Mutations in a minibinder designed against phosphinothricin acetyltransferase

Target, from Pseudomonadota: MNIRSSRLDDLERIQAIYAHHVLTGAASFEEVPPSLEELARRRDDVLARGMPYIVAEMGGRVIGYAYTGPYRLRTAYRYSVEDSIYLDPDCMGRGAGRALLSTVIDRCEEAGCRQMIAVIGDSANASSIGLHRSLGFEPAGLLKAVGFKFGRWVDSVLMQRPLGNGEASPPDGH

Starting binder: QTREEKEAELARLVDTIIAVLRDVLKKANPEQRARIMMRAGKVIEALEGFPELQEEFKRRLAEAVKEADEAKAQ

Predicted structure:
Amino acid sequence: MNIRSSRLDDLERIQAIYAHHVLTGAASFEEVPPSLEELARRRDDVLARGMPYIVAEMGGRVIGYAYTGPYRLRTAYRYSVEDSIYLDPDCMGRGAGRALLSTVIDRCEEAGCRQMIAVIGDSANASSIGLHRSLGFEPAGLLKAVGFKFGRWVDSVLMQRPLGNGEASPPDGH
Amino acid sequence: QTREEKEAELARLVDTIIAVLRDVLKKANPEQRARIMMRAGKVIEALEGFPELQEEFKRRLAEAVKEADEAKAQ
């Protein structure tokens, strides 16, 4: 299994993976899968911010992807990032989630980020919660009933870990 | 974006969504199917401004459901 930076031609596989999760579950709060063109715009925004957008590849086929973006847009949040990870449902249990998450953690540390936040759709998502815990995330909160999908209210689970020196020192250039 | 560019964009999206729906409907239990069909309804709504594409989606969705029913009867 190979973890690498995404290329533009990965987006067809990325779209198919994300569409699966949009159409079948609560891991995404979107109700309609985005077009390839919209995903390209989203990827451009991530890369323009200097943030990672990576894929897991097995046998020449993309089986998962991950990226980070700002936790919130106001300037004081600029050292805090949110991770997003999605796996091909047919390729789960192969260690791709851990490899992707470990890699975005490393890349965001190198970029000078100081906190990483996971916003996990549905409190029943033990697999995502367990993955994040295994890589040093701790529970940070539960936002009850903040999403509405499948005719039901859906919780968001917040988890957080420090990156680099975390809060122990000011960011570089301060 | 022109209307023609938007329609071509949505046509490619429809192809991707139908491919995913064909797969997930074959695997779905009745509760999962109901949820997937609710999502398909949202896609139909999103295509409201493009009637030919909306009708194509409805037709291909019906074909996917029929395929899933036939696969489960095996």

The site comprised a target helix running through Q15, A19, H20, L23 and T24, a stretch from E31 to E37, and the outlying D90, K149 and F150. The binder met it with helices 1 and 2. All structures and binding effects here were computed, not measured, and may be mistaken. Each round mutated the parent sequence, meaning the best binder design up to that point.

Round 1 tested L13V in helix 1, where the leucine lay against target P33, P34 and S35. The variant was a poorer predicted binder. Valine reached only S35, and binder R39 lost its contacts with the target's V22 backbone and F150. The shorter side chain probably could not span the two prolines.

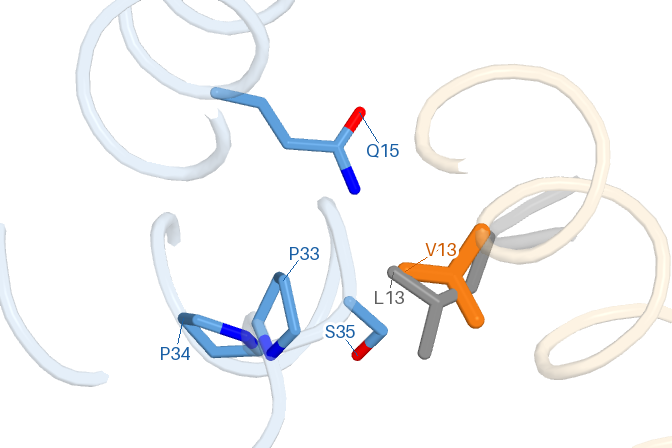
L13V near target P33, P34 and S35, with the old side chain in gray, the new one in orange and target residues in blue. These views use one predicted model apiece and draw its polar contacts as dashes; the discussion ignores those that don't recur across predictions.

Round 2 made R39A in helix 2. The arginine hydrogen-bonded to the backbone of target V22 and touched L23, F150 and the similarly charged K149. This mutation was expected to hurt greatly, and the binder could no longer be placed with confidence. A methyl group presumably supplied too little packing and could not replace the hydrogen bond.

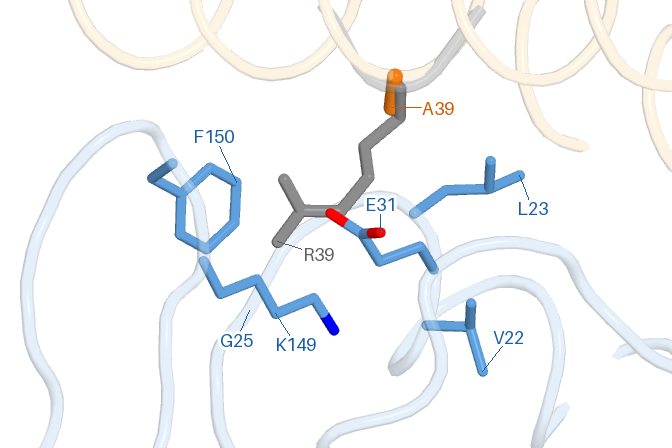
R39A laid onto the parent's pose, with target V22, L23, K149 and F150.

In round 3, K27E reversed a helix 1 charge that formed a salt bridge with target D90. The result was a much poorer predicted binder with no reliable docked position. Glutamate would have joined binder D23 near target D90, likely replacing an attraction with a cluster of repelling acids.

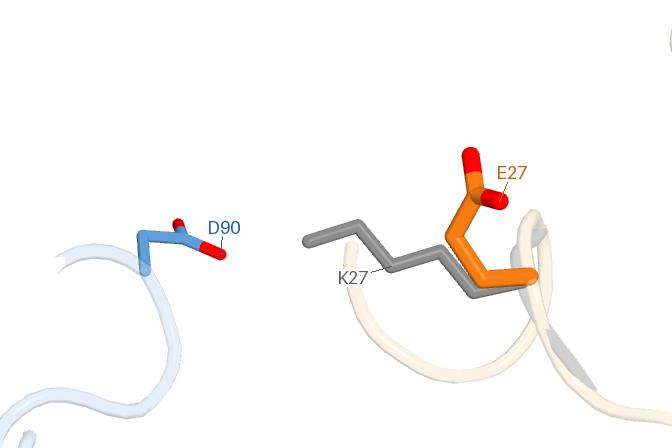
K27E laid onto the parent's pose, with target D90.

Round 4 introduced R39W, exchanging the arginine that lay among target V22, L23, K149 and F150 for tryptophan. It was expected to hurt badly, and no dependable complex emerged. The broad, rigid ring may have been unable to follow the arginine's path to the target backbone.

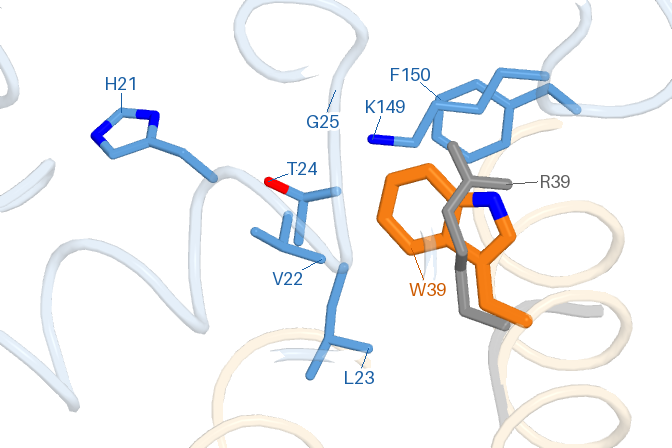
R39W with target V22, L23, K149 and F150.

Round 5 tested E9N in helix 1. The glutamate hydrogen-bonded to target S35 and rested against E37 despite their shared charge. The variant was a poorer predicted binder. Asparagine hydrogen-bonded to target E37 but left S35. Elsewhere, binder Q1 and T16 gained contacts with target E37 and A16, respectively, while binder R12 lost its salt bridge to E37, R39 its backbone bond and K42 its contact with target E31. These losses apparently outweighed any relief of repulsion.

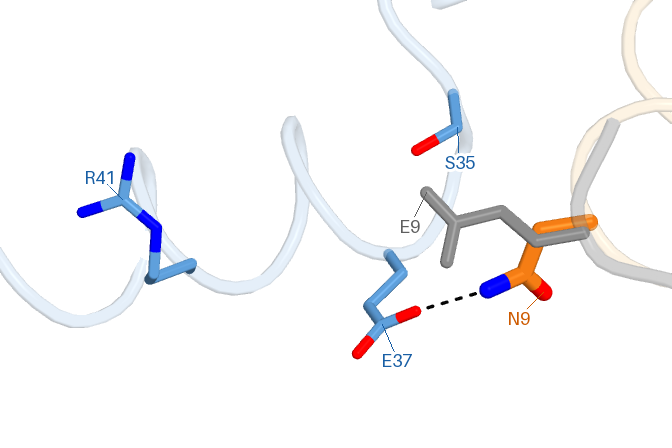
E9N with target S35, E37 and R41.

Round 6 made R39Y, again replacing the arginine bonded to the target's V22 backbone. Tyrosine gave a far poorer predicted binder, whose placement was uncertain. Its hydroxyl can form hydrogen bonds, but a stiff ring probably restricts where that group can go.

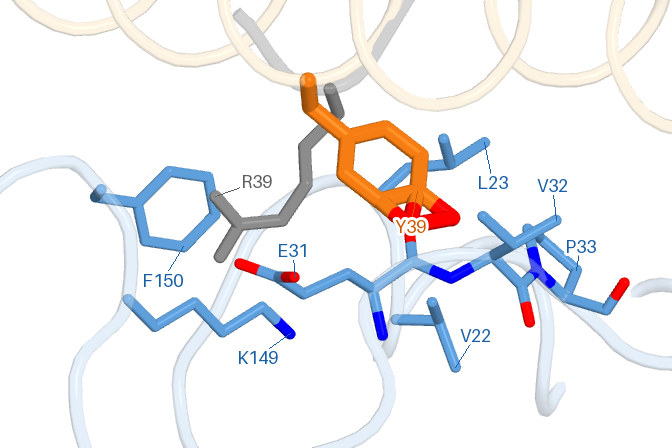
R39Y with target V22, L23, E31, K149 and F150.

In round 7, E9H put histidine in place of the glutamate beside target S35 and E37. This was expected to hurt. Histidine touched and hydrogen-bonded to target E37, and binder T16 gained contact with target A16, but the S35 bond disappeared. Together with E9N, this suggested that holding target S35 mattered more than removing the like charge.

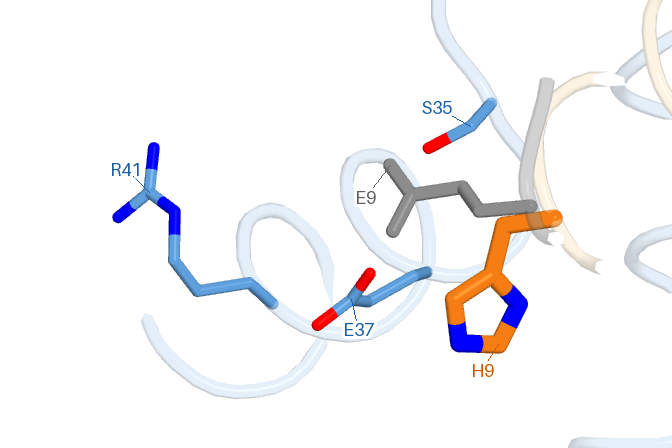
E9H with target S35, E37 and R41.

Round 8 introduced V20F in helix 1, where valine nestled against target A19, H20 and L23. The variant was a much poorer predicted binder and lacked a trustworthy binding mode. A phenyl ring was probably too large for this close meeting of two helices.

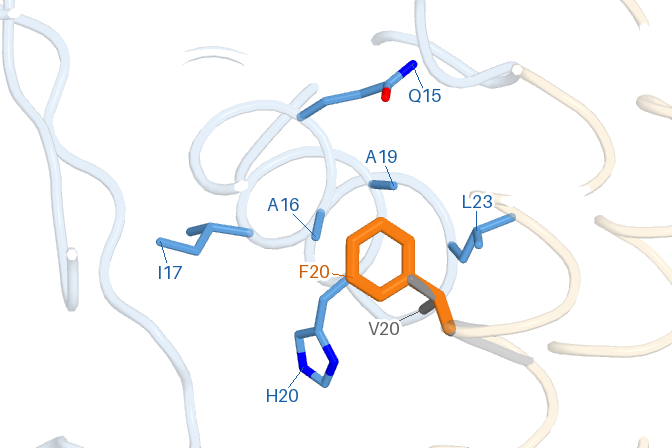
V20F laid onto the parent's pose, with target A19, H20 and L23.

Round 9 tested A71V, at a helix 3 position with no persistent target contact. Predicted binding was essentially unchanged. Valine also stayed clear of the target, and the mutation was not kept.

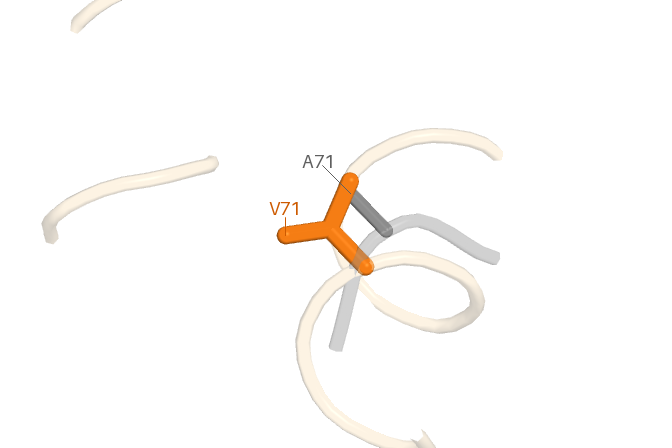
A71V, with no target residue close enough to be drawn.

In round 10, I17L altered a helix 1 residue that touched target P33. The swap was expected to hurt. Leucine retained that contact, but binder L13 lost target P34 and binder R39 lost its bond to the target's V22 backbone. Moving the side-chain branch may have shifted how the binder sat.

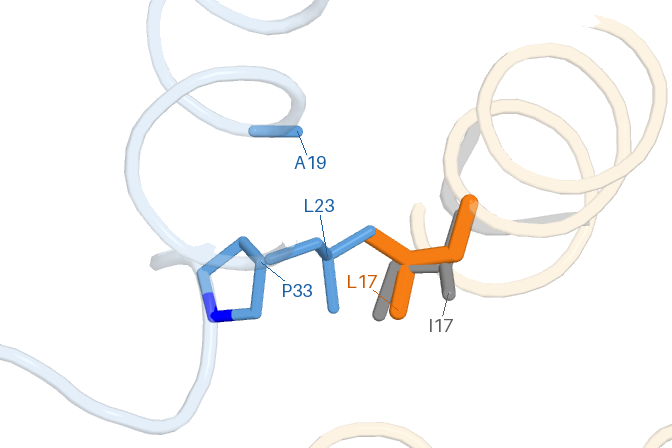
I17L with target A19, L23 and P33.

Round 11 made A64V in helix 3, where alanine had no lasting contact with the target. The variant was a better predicted binder and became the parent sequence. Valine made no steady contact either, so the interface did not explain the gain, although tighter packing within the binder was one possibility.

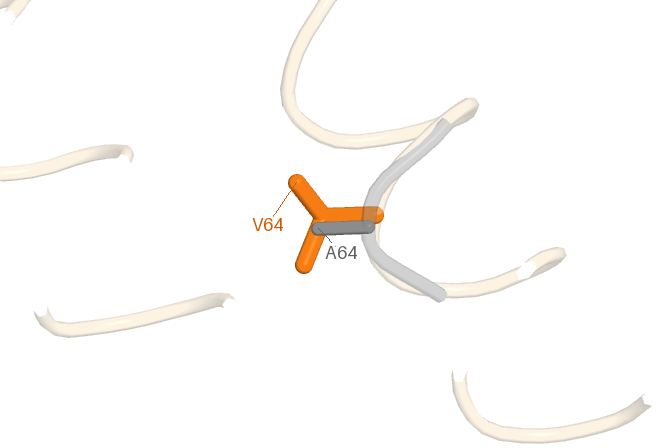
A64V, with no target residue close enough to be drawn.

Round 12 tested R39Q. In the new parent, the arginine formed a salt bridge with target E31 and touched L23 and the positively charged K149. Glutamine was expected to help greatly and was carried forward. It lay against target L23, K149 and F150 and hydrogen-bonded to the E31 backbone. Unlike alanine or the aromatic residues, which were tried before A64V, it shares arginine's flexible stem and polar tip. It probably gained by offering these without a positive charge beside target K149.

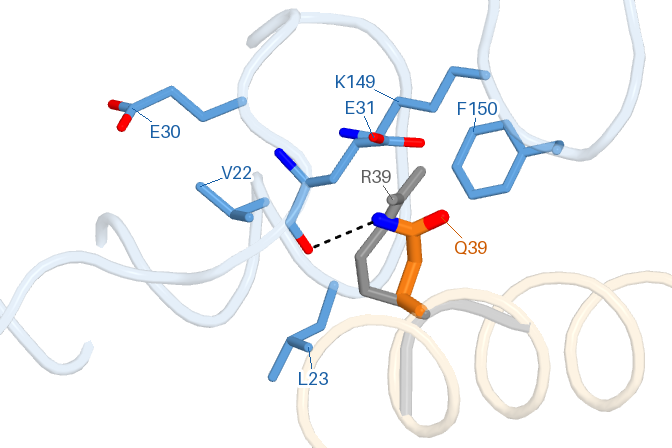
R39Q with target L23, E31, K149 and F150.

In round 13, D23K replaced a helix 1 aspartate lying near the acidic target D90. The variant was neither a better nor a poorer predicted binder and was set aside. Lysine did form a salt bridge with target D90, but such pairs often contribute little when water competes for both charges.

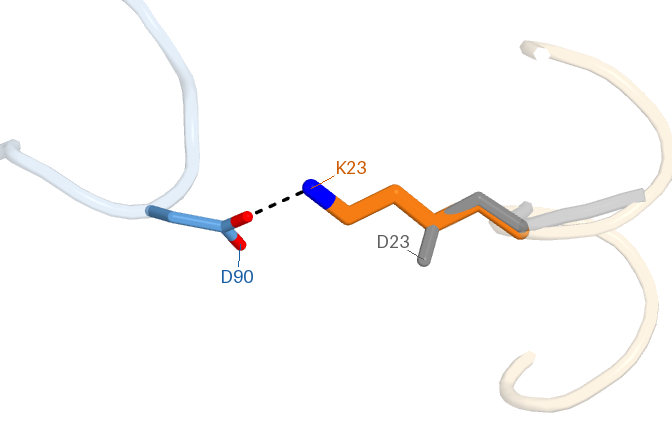
D23K with target D90.

Round 14 combined D23K with G41E. Binder D23 again started near target D90, while G41, in helix 2, had no regular target contact. The pair was expected to help, and both mutations entered the parent sequence. Binder K23 bridged to target D90, and E41 stayed off the interface. Since D23K alone had been neutral, the gain pointed to G41E, alone or in concert with the lysine. Replacing a flexible glycine may have steadied the helix.

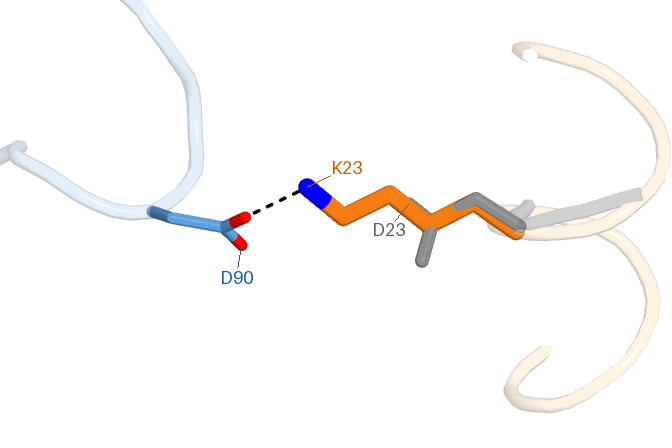
D23K, from the double mutant, with target D90.

Round 15 paired E9D with R35D. Binder E9 contacted target S35 and E37, while R35, in helix 2, touched target F150 near the positively charged R152. Predicted binding stayed about level, and neither mutation was retained. Binder D9 kept the S35 hydrogen bond and added one to the target's E37 backbone. Binder D35 kept its F150 contact and formed a salt bridge with target R152, but binder R12 lost its bridge to target E37. Gains and losses may have cancelled, though the two mutations were not tested separately.

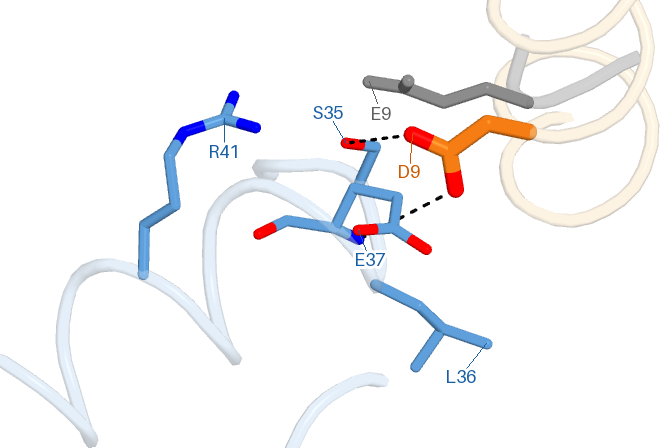
E9D, from the double mutant, with target S35, E37 and R41.

Round 16 introduced V24K in helix 1, where valine touched target T24. This gave a poorer predicted binder, so the parent was kept. Lysine contacted both target H20 and T24 but formed no salt bridge, and an unpaired charge probably suited this spot less than a compact nonpolar group.

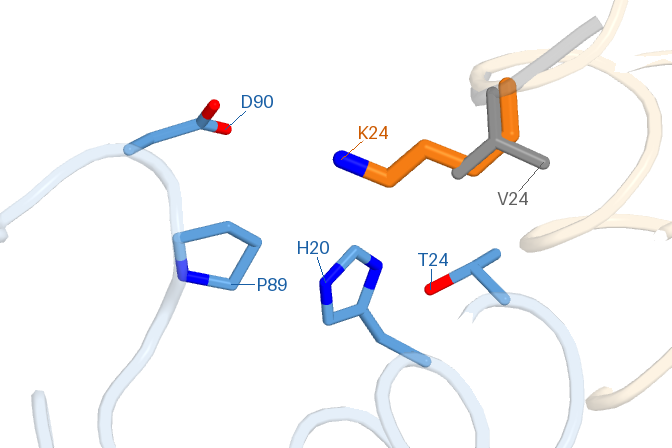
V24K with target H20, T24 and D90.

The best design came from round 14 and carried D23K, R39Q, G41E and A64V. It was a far better predicted binder than the starting sequence, with a confidently modelled interface.

Final binder: QTREEKEAELARLVDTIIAVLRKVLKKANPEQRARIMMQAEKVIEALEGFPELQEEFKRRLAEVVKEADEAKAQ

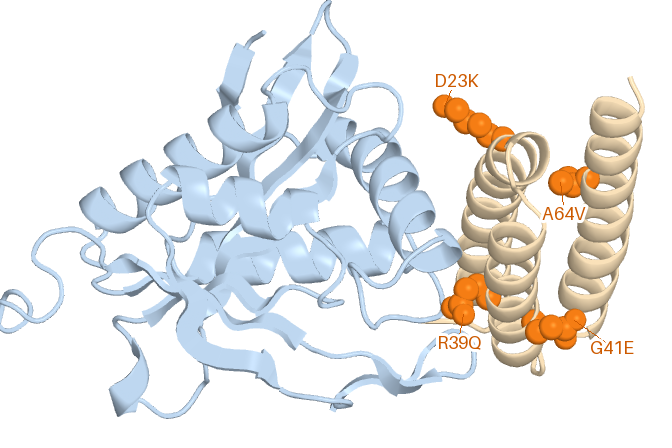
The final complex, with the target in pale blue, the binder in pale orange and side chains that differ from the start as orange spheres.

For this target, the predictions favor a closely fitted nonpolar face on binder helix 1: L13 and I17 against the target's P33 region, V20 against target A19, H20 and L23, and V24 against target T24. They argue against shortening binder L13, rebranching I17, enlarging V20 or putting lysine at 24. At binder position 39, they favor a flexible polar side chain that can hydrogen-bond to the target backbone, with neutral glutamine preferred and alanine or aromatic rings best avoided.

At the edges, the predictions favor an acid at binder position 9 that holds target S35, and a lysine facing target D90. That lysine was binder K27 at the start and K23 in the final model, and glutamate at 27 was strongly disfavored. New salt bridges did not in themselves improve predicted binding, whereas the results for V64 and, less directly, E41 suggest that binder positions away from the interface also deserve attention.